Student: The target is a DUF1653 domain-containing protein: MRKFEIGKTYRTGSYVFEVLKRTNKTVRVIQIQHEGRSNERRYDERTCKIQDWGDREVFFAKDVTFEA

The starting design is an 85-residue minibinder: GNYGGYSAESIVLRREREGDRPYVLVSITIRKKGEPPVTLTLKAFRKKERNFIFRPENKVTQKQYELVKEEAKRALKAAPESLIQ

In silico complex, binder last:
Amino acid sequence: MRKFEIGKTYRTGSYVFEVLKRTNKTVRVIQIQHEGRSNERRYDERTCKIQDWGDREVFFAKDVTFEA
Amino acid sequence: GNYGGYSAESIVLRREREGDRPYVLVSITIRKKGEPPVTLTLKAFRKKERNFIFRPENKVTQKQYELVKEEAKRALKAAPESLIQ
Repeated sequence: MRKFEIGKTYRTGSYVFEVLKRTNKTVRVIQIQHEGRSNERRYDERTCKIQDWGDREVFFAKDVTFEA
Repeated sequence: GNYGGYSAESIVLRREREGDRPYVLVSITIRKKGEPPVTLTLKAFRKKERNFIFRPENKVTQKQYELVKEEAKRALKAAPESLIQ
């Protein structure tokens, strides 16, 4: 099963989140805007529940899914 | 519960396979007032007894997922063993 890894980024559409911390049930994530550009921003740090979809972990943010 | 204004209208269960792994395909039609209904599907893989892991086949919002997961749990709890074994 694929799991979220601390320090990695996960993407859906234009949204990018980095995983800062995790437990068995939650991830602490921060949104990255303008990734790799001079105006890169890290904001909106939040805790999300980890969903077990059988073959990989998922969390919801911005009303969409992010898959490990 | 509070599911973003969505409610379930119908649910259909069908025994299926993914390779050699059996699952139940759960088709749930949900509706939000003023919008057309949407049919969402979950693959339900049995862990043990009547506990399942759910994997959506559609893109879902969080509220949609929460509703269909709860409806699927309720339906699978009541399902005949021949459907879920």

Every structure and outcome here is computed, and none is measured.

The first candidate is I53V+V60N+Q62E. The binder's I53 rests against target D52, W53 and G54, its V60 and Q62 touch target F60, and Q62 has a backbone hydrogen bond to target D63. Does this raise, lower or preserve binding?

Tutor: It lowers predicted binding sharply. Binder V53 and Y65 lose contact with target W53, N60 only grazes target F60, and E62 lacks the backbone bond. Binder K69 gains a hydrogen bond to target Q51, but the poorer cover on both aromatic rings probably outweighs it.

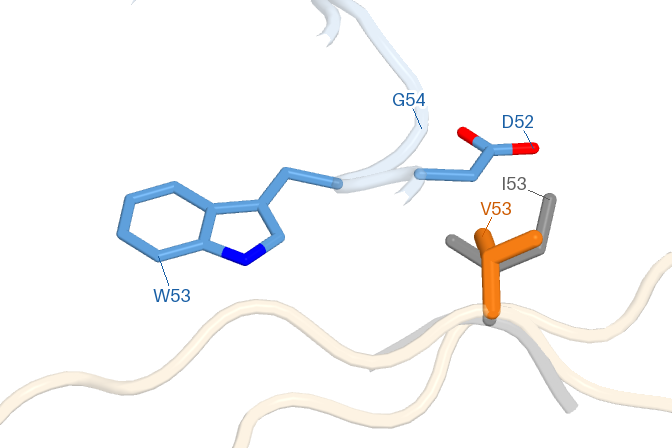
I53V beside target D52, W53 and G54, with the old side chain gray, the new one orange and the target's residues blue. The close-ups each come from a single predicted structure, whose polar contacts are dashed; a bond that most other predictions lack is treated as absent in the text.

Student: In the binder, P56 lies on target W53 and the loop residue T61 meets target D63. With P56W+T61V, is binding tightened or loosened?

Tutor: Greatly loosened, by the look of the prediction, which finds no reliable placement for the binder. Tryptophan may be too bulky for proline's spot, and valine offers an aspartate no polar partner.

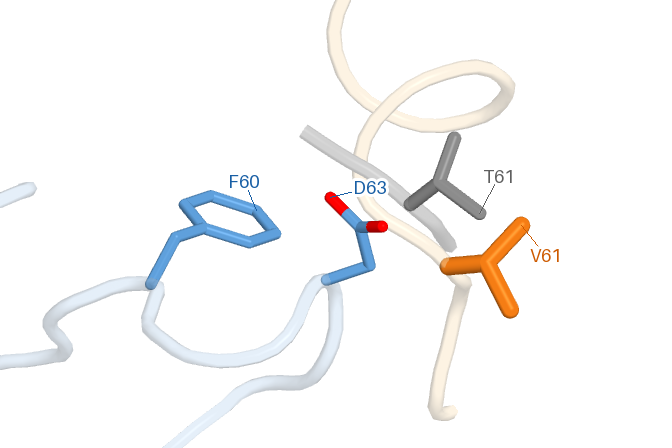
T61V with target F60 and D63.

Student: T61R+Q62L alters the binder's loop contact with target D63 and the helix residue touching target F60. Where does it land relative to the starting design?

Tutor: Above it in the predictions, so it becomes the incumbent. Binder R61 lies against target D63, while L62 keeps both the F60 contact and the backbone bond to D63. A positive charge plausibly suits the aspartate, and leucine the ring, but the credit can't be divided.

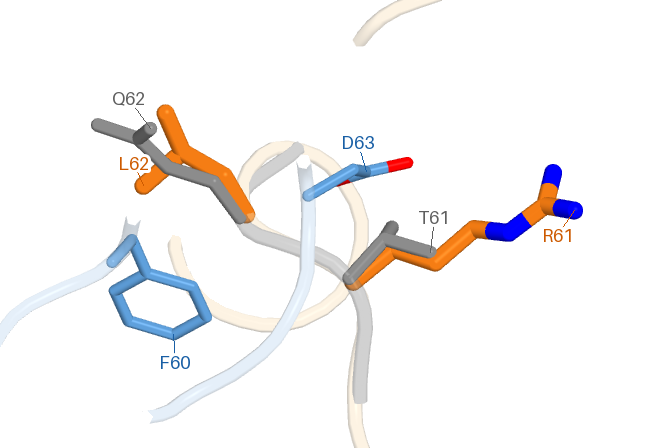
Q62L+T61R with target F60 and D63.

Student: In the incumbent, I53 touches target D52 and W53, and R61 touches target D63. What is the expected outcome of I53R+R61T?

Tutor: Probably much diminished binding. Binder R53 forms a salt bridge with target D52 and touches G54, but leaves W53. T61 still meets target D63, though binder L62 loses its backbone bond there. The new bridge apparently cannot make up for these losses.

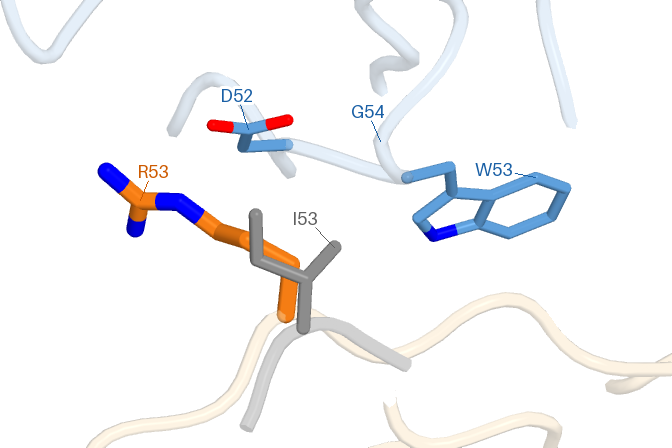
I53R with target D52, W53 and G54.

Student: Binder R55 lies along target W53 and D55, forming a salt bridge with the latter. R61 meets target D63, and K69 just brushes target Q51. Any binding benefit from R55F+R61K+K69Y?

Tutor: None, it's a serious predicted liability, and the model cannot settle on a complex. Phenylalanine cannot pair with the aspartate's charge, which may matter, though either of the other changes could contribute.

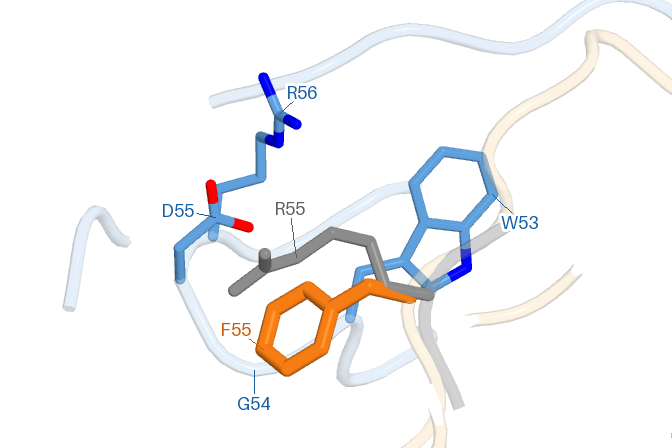
R55F, laid onto the earlier design's pose, with target W53, G54, D55 and R56.

Student: The binder's F54 sits at the fringe of target D52 and W53, next to R55 and its bridge to target D55. Is the interaction likely to be reinforced by F54V+R55Y?

Tutor: No, likely badly undermined, with no trustworthy binding arrangement. Tyrosine removes the bridging charge, and valine might disturb how this binder strand is supported.

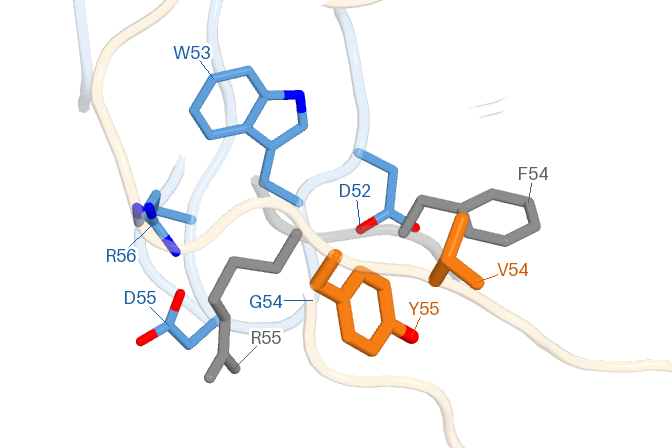
R55Y+F54V with target D52, W53, G54, D55 and R56.

Student: R55W+R61K replaces the binder arginines facing target D55 and D63. Does it raise, lower or preserve binding?

Tutor: It lowers it steeply in the model, leaving the binder's position uncertain. Lysine keeps the charge at 61, so I suspect position 55 more: even a large ring seems a poor substitute for a charged group beside target D55.

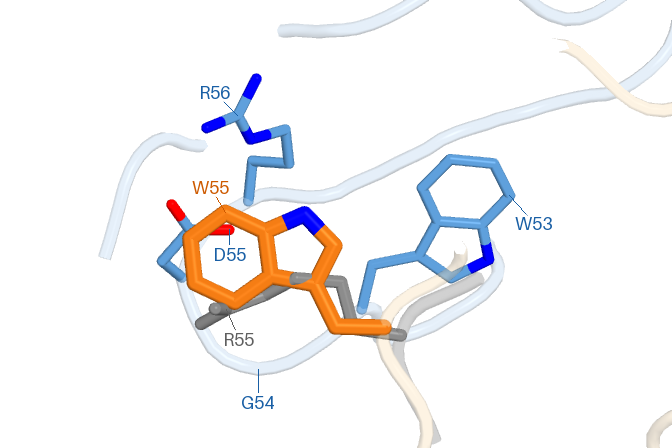
R55W with target W53, G54, D55 and R56.

Student: Binder I53 contacts target D52 and W53, and L62 contacts target F60 and D63. With I53V+L62V, is binding tightened or loosened?

Tutor: Loosened, going by the prediction. Both valines keep their predecessors' partners, and binder V60 adds a contact with target W53, so the contacts don't explain the decline. Valine's weak preference for helices could count against it at 62.

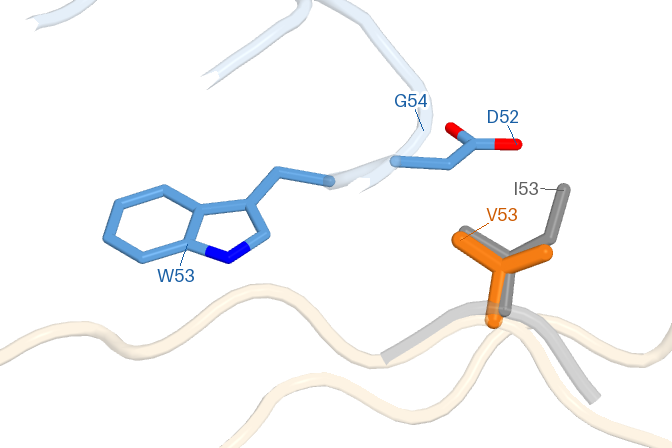
I53V with target D52, W53 and G54.

Student: Binder P56, V60 and R61 touch target W53, F60 and D63, respectively. Where does P56M+V60P+R61T land relative to the incumbent?

Tutor: Far below it, as computed. Each new residue keeps the old partner, and binder K59 gains a salt bridge with target E67. However, binder I53 loses target D52, and R55 no longer nestles against target D55. A proline in the loop may shift the neighbouring strand.

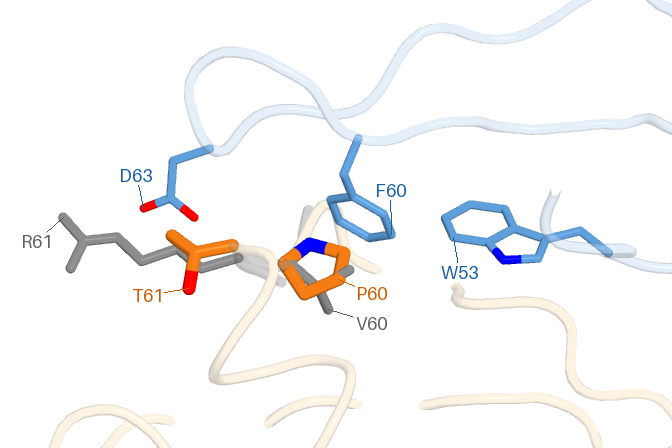
V60P+R61T with target W53, F60 and D63.

Student: The binder's F54 skims target D52 and W53, P56 rests on that tryptophan, and L62 lies against target F60. What is the expected outcome of F54I+P56L+L62R?

Tutor: Probably far weaker binding, with no dependable docking. Leucine at 56 may crowd target W53, and arginine at 62 could compete with binder R61 for target D63. Both ideas are conjecture.

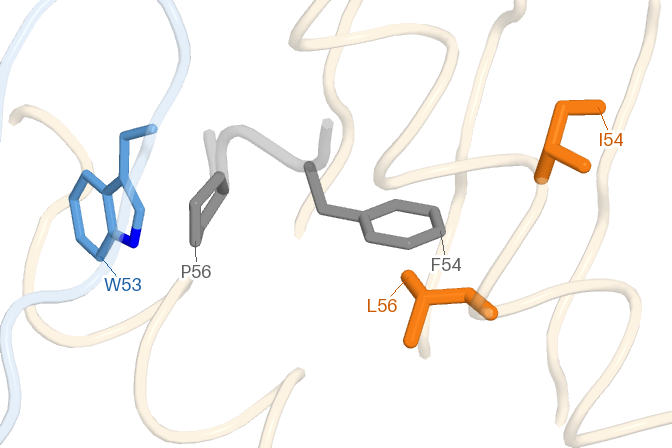
F54I+P56L, laid onto the earlier design's pose, with target W53.

Student: Any binding benefit from F54Q+R55Y, which replaces the binder's glancing contact with target D52 and W53 and its bridge to target D55?

Tutor: None, the predicted cost is large. The binder docks differently, with Q54 hydrogen bonding to target E67 and Y55 against target T12, G13 and V64. The move suggests that the original strand residues help hold it at the W53 loop.

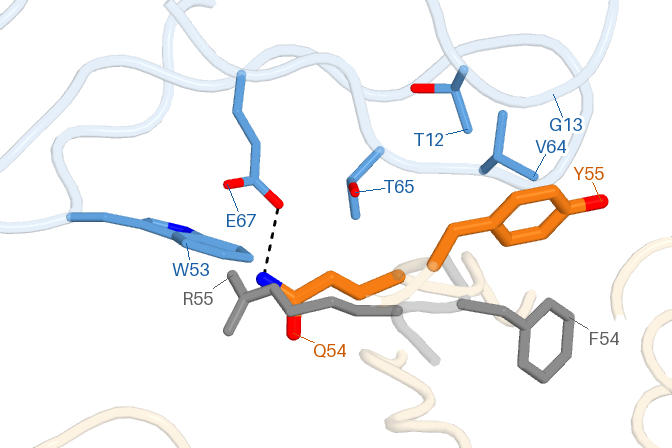
R55Y+F54Q, with the old binder laid onto the new pose, near target T12, G13, V64 and E67.

Student: Binder Y65 touches target Q51, W53 and F60, and hydrogen bonds to W53. Binder I53 meets target D52 and W53, and R61 meets target D63. Is the interaction likely to be reinforced by I53T+R61H+Y65D?

Tutor: No, likely undermined, and the binder relocates. Its T53 touches target F60 and hydrogen bonds to target T65, H61 grazes target S14, and D65 bonds to S14 and leans on target Y15. Aspartate presumably cannot cover the original aromatic patch as tyrosine does.

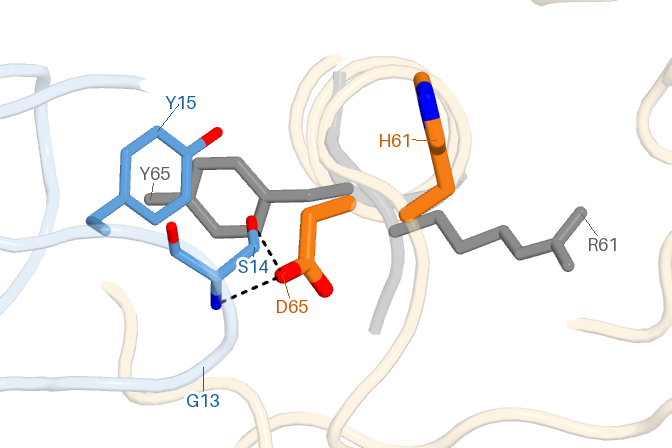
Y65D+R61H, with the old binder laid onto the new pose, near target G13, S14 and Y15.

Student: I53L+R55Q+V60T alters the binder's contacts with target D52, W53, D55 and F60. Does it raise, lower or preserve binding?

Tutor: It lowers predicted binding drastically, and no convincing complex emerges. Glutamine can hydrogen bond but cannot make a salt bridge, and threonine brings a hydroxyl to a nonpolar contact. Either could hurt.

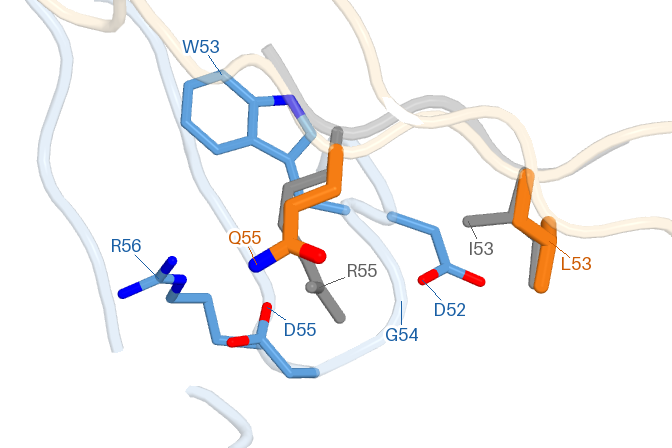
R55Q+I53L, laid onto the earlier design's pose, with target D52, W53, G54, D55 and R56.

Student: Binder I53 lies against target D52 and W53, and R61 against target D63. With I53S+R61K, is binding tightened or loosened?

Tutor: Loosened, by the look of the model. S53 keeps only target D52, and K61 still meets target D63. Binder K47 gains a salt bridge to target D52, F54 a backbone-to-backbone bond with it, and K69 a hydrogen bond to target Q51. But binder R55 lies less closely on target D55, and L62 loses its bond to target D63, perhaps offsetting those gains.

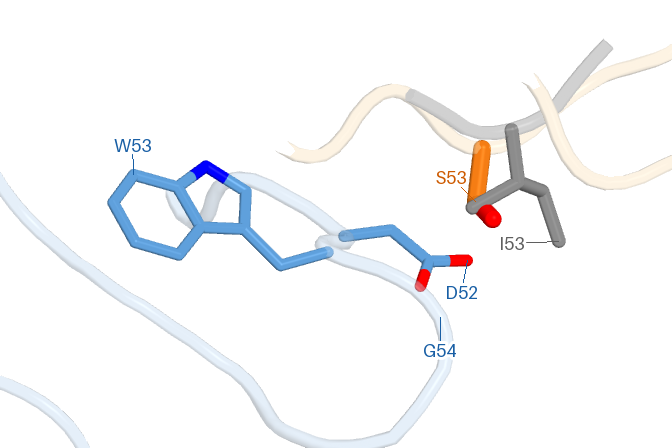
I53S with target D52, W53 and G54.

Student: The binder's F54 hardly reaches target D52 and W53, while V60 and R61 touch target F60 and D63. Where does F54M+V60L+R61I land relative to the incumbent?

Tutor: Well below it in the predictions, without a credible bound position. Isoleucine takes away the charge facing target D63, and leucine may fit the loop less well than valine.

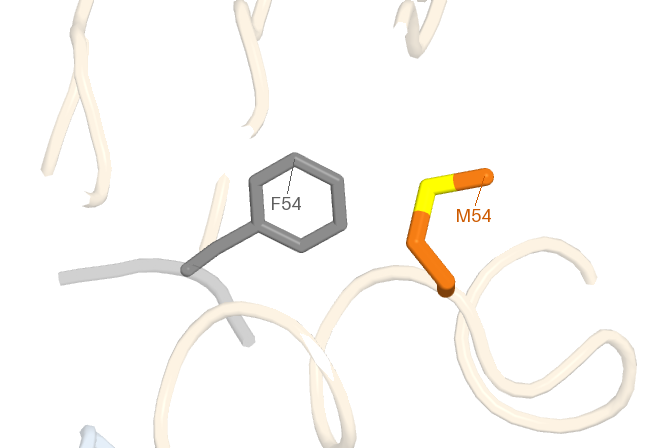
F54M, laid onto the earlier design's pose, with no target residue close enough to be drawn.

Student: F54R+V60L+Y65R replaces that same peripheral binder phenylalanine, the valine on target F60, and the tyrosine spanning target Q51, W53 and F60. What is the expected outcome?

Tutor: Probably severely diminished binding, and the docking is unresolved. Binder positions 60 and 65 both face target F60, so altering them together may spoil the fit around its ring.

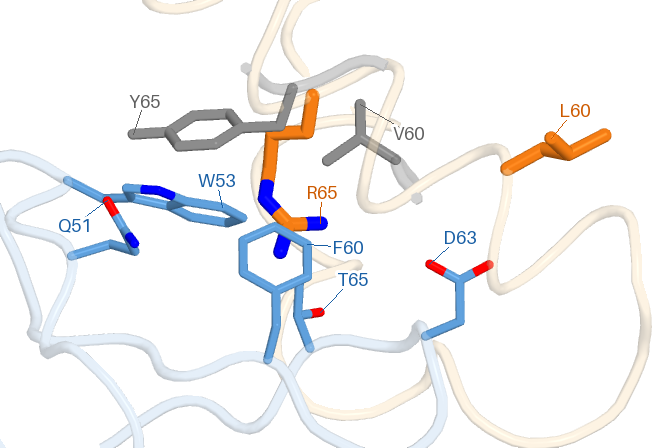
Y65R+V60L, laid onto the earlier design's pose, with target Q51, W53, F60, D63 and T65.

Student: Binder R55 bridges to target D55, and L62 sits on target F60. Any binding benefit from R55Y+L62M?

Tutor: None, it's a heavy predicted liability, with no secure placement. Methionine is a fairly mild replacement for leucine, and tyrosine at 55 has fared poorly with other partners, so the lost charge is the likelier cause.

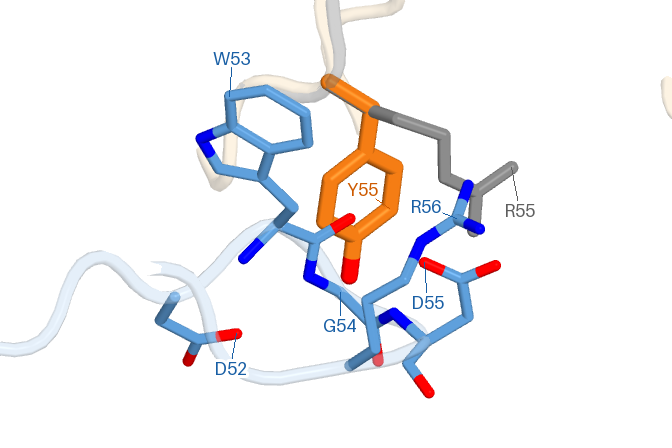
R55Y, laid onto the earlier design's pose, with target D52, W53, G54, D55 and R56.

Student: Binder R55 and P56 both lie on target W53, and R55 also pairs with target D55. Is the interaction likely to be reinforced by R55K+P56A?

Tutor: No, likely undermined, though less than with uncharged residues at 55. K55 and A56 both touch target W53, and the salt bridge survives, but lysine doesn't lie against target D55 as arginine does. Charge may preserve the docking, with arginine giving the better fit.

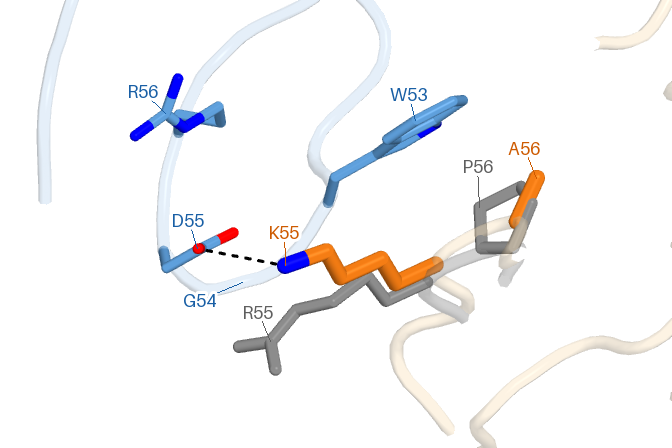
R55K+P56A with target W53, G54, D55 and R56.

Student: Binder I53 touches target D52 and W53, P56 touches W53, and L62 touches target F60 with a backbone bond to D63. Does I53G+P56A+L62E raise, lower or preserve binding?

Tutor: It raises predicted binding, making this the new incumbent. G53 only brushes target D52, while A56 and E62 keep the old contacts. Elsewhere, binder R21 hydrogen bonds to the backbone of target G54, F45 settles against that glycine, and K47 forms a salt bridge with target D52. Removing the side chain at 53 may let the target's loop approach the binder's sheet, although no change is tested alone.

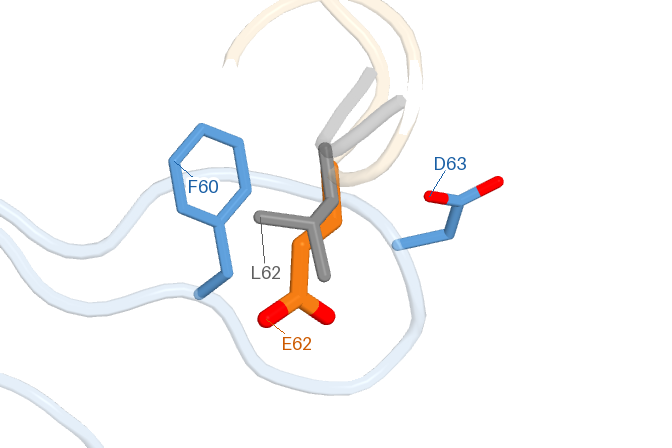
L62E with target F60 and D63.

Student: Which design is best overall?

Tutor: That one, which is predicted to be far better than the start and has a confidently modelled interface. It carries I53G+P56A+T61R+Q62E: GNYGGYSAESIVLRREREGDRPYVLVSITIRKKGEPPVTLTLKAFRKKERNFGFRAENKVREKQYELVKEEAKRALKAAPESLIQ

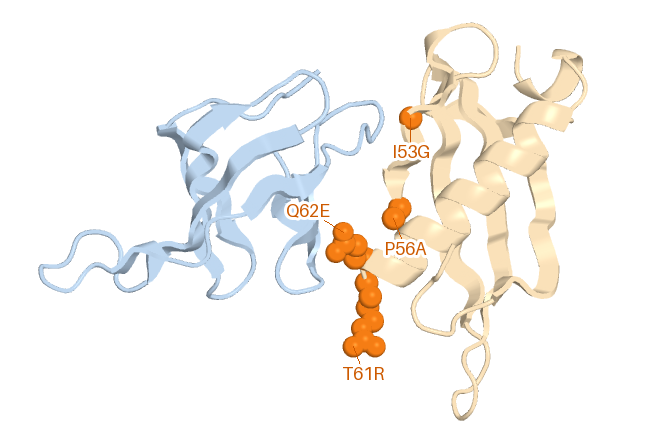
The final complex, with the target pale blue, the binder pale orange and the side chains that differ from the start as orange spheres.

Student: So what does this target want from a binder?

Tutor: The predictions favor covering its exposed rings, W53 and F60, and pairing the surrounding aspartates with positive charges. In the final design, binder K47, R55 and R61 form salt bridges with target D52, D55 and D63, respectively. Binder Y65 spans both rings and hydrogen bonds to W53, compact V60 sits on target F60, and K69 bonds to target Q51. Binder R21 and F45 meet target G54, while F54 uses its backbone to bond with target D52 and W53.

At binder position 53, the favored combination has glycine, whereas candidates with other replacements, even serine, fall short. Position 56 accommodates proline or alanine. Position 62 can hold leucine or glutamate against target F60, with a backbone bond to D63. Context matters, since A56 and E62 also appear in losing candidates.

The predictions argue against uncharged residues at binder position 55, bulky ones at 56, and replacing F54, V60, R61 or Y65, though all that evidence comes from combined changes. They favor keeping these core contacts together over gaining a new salt bridge at their expense.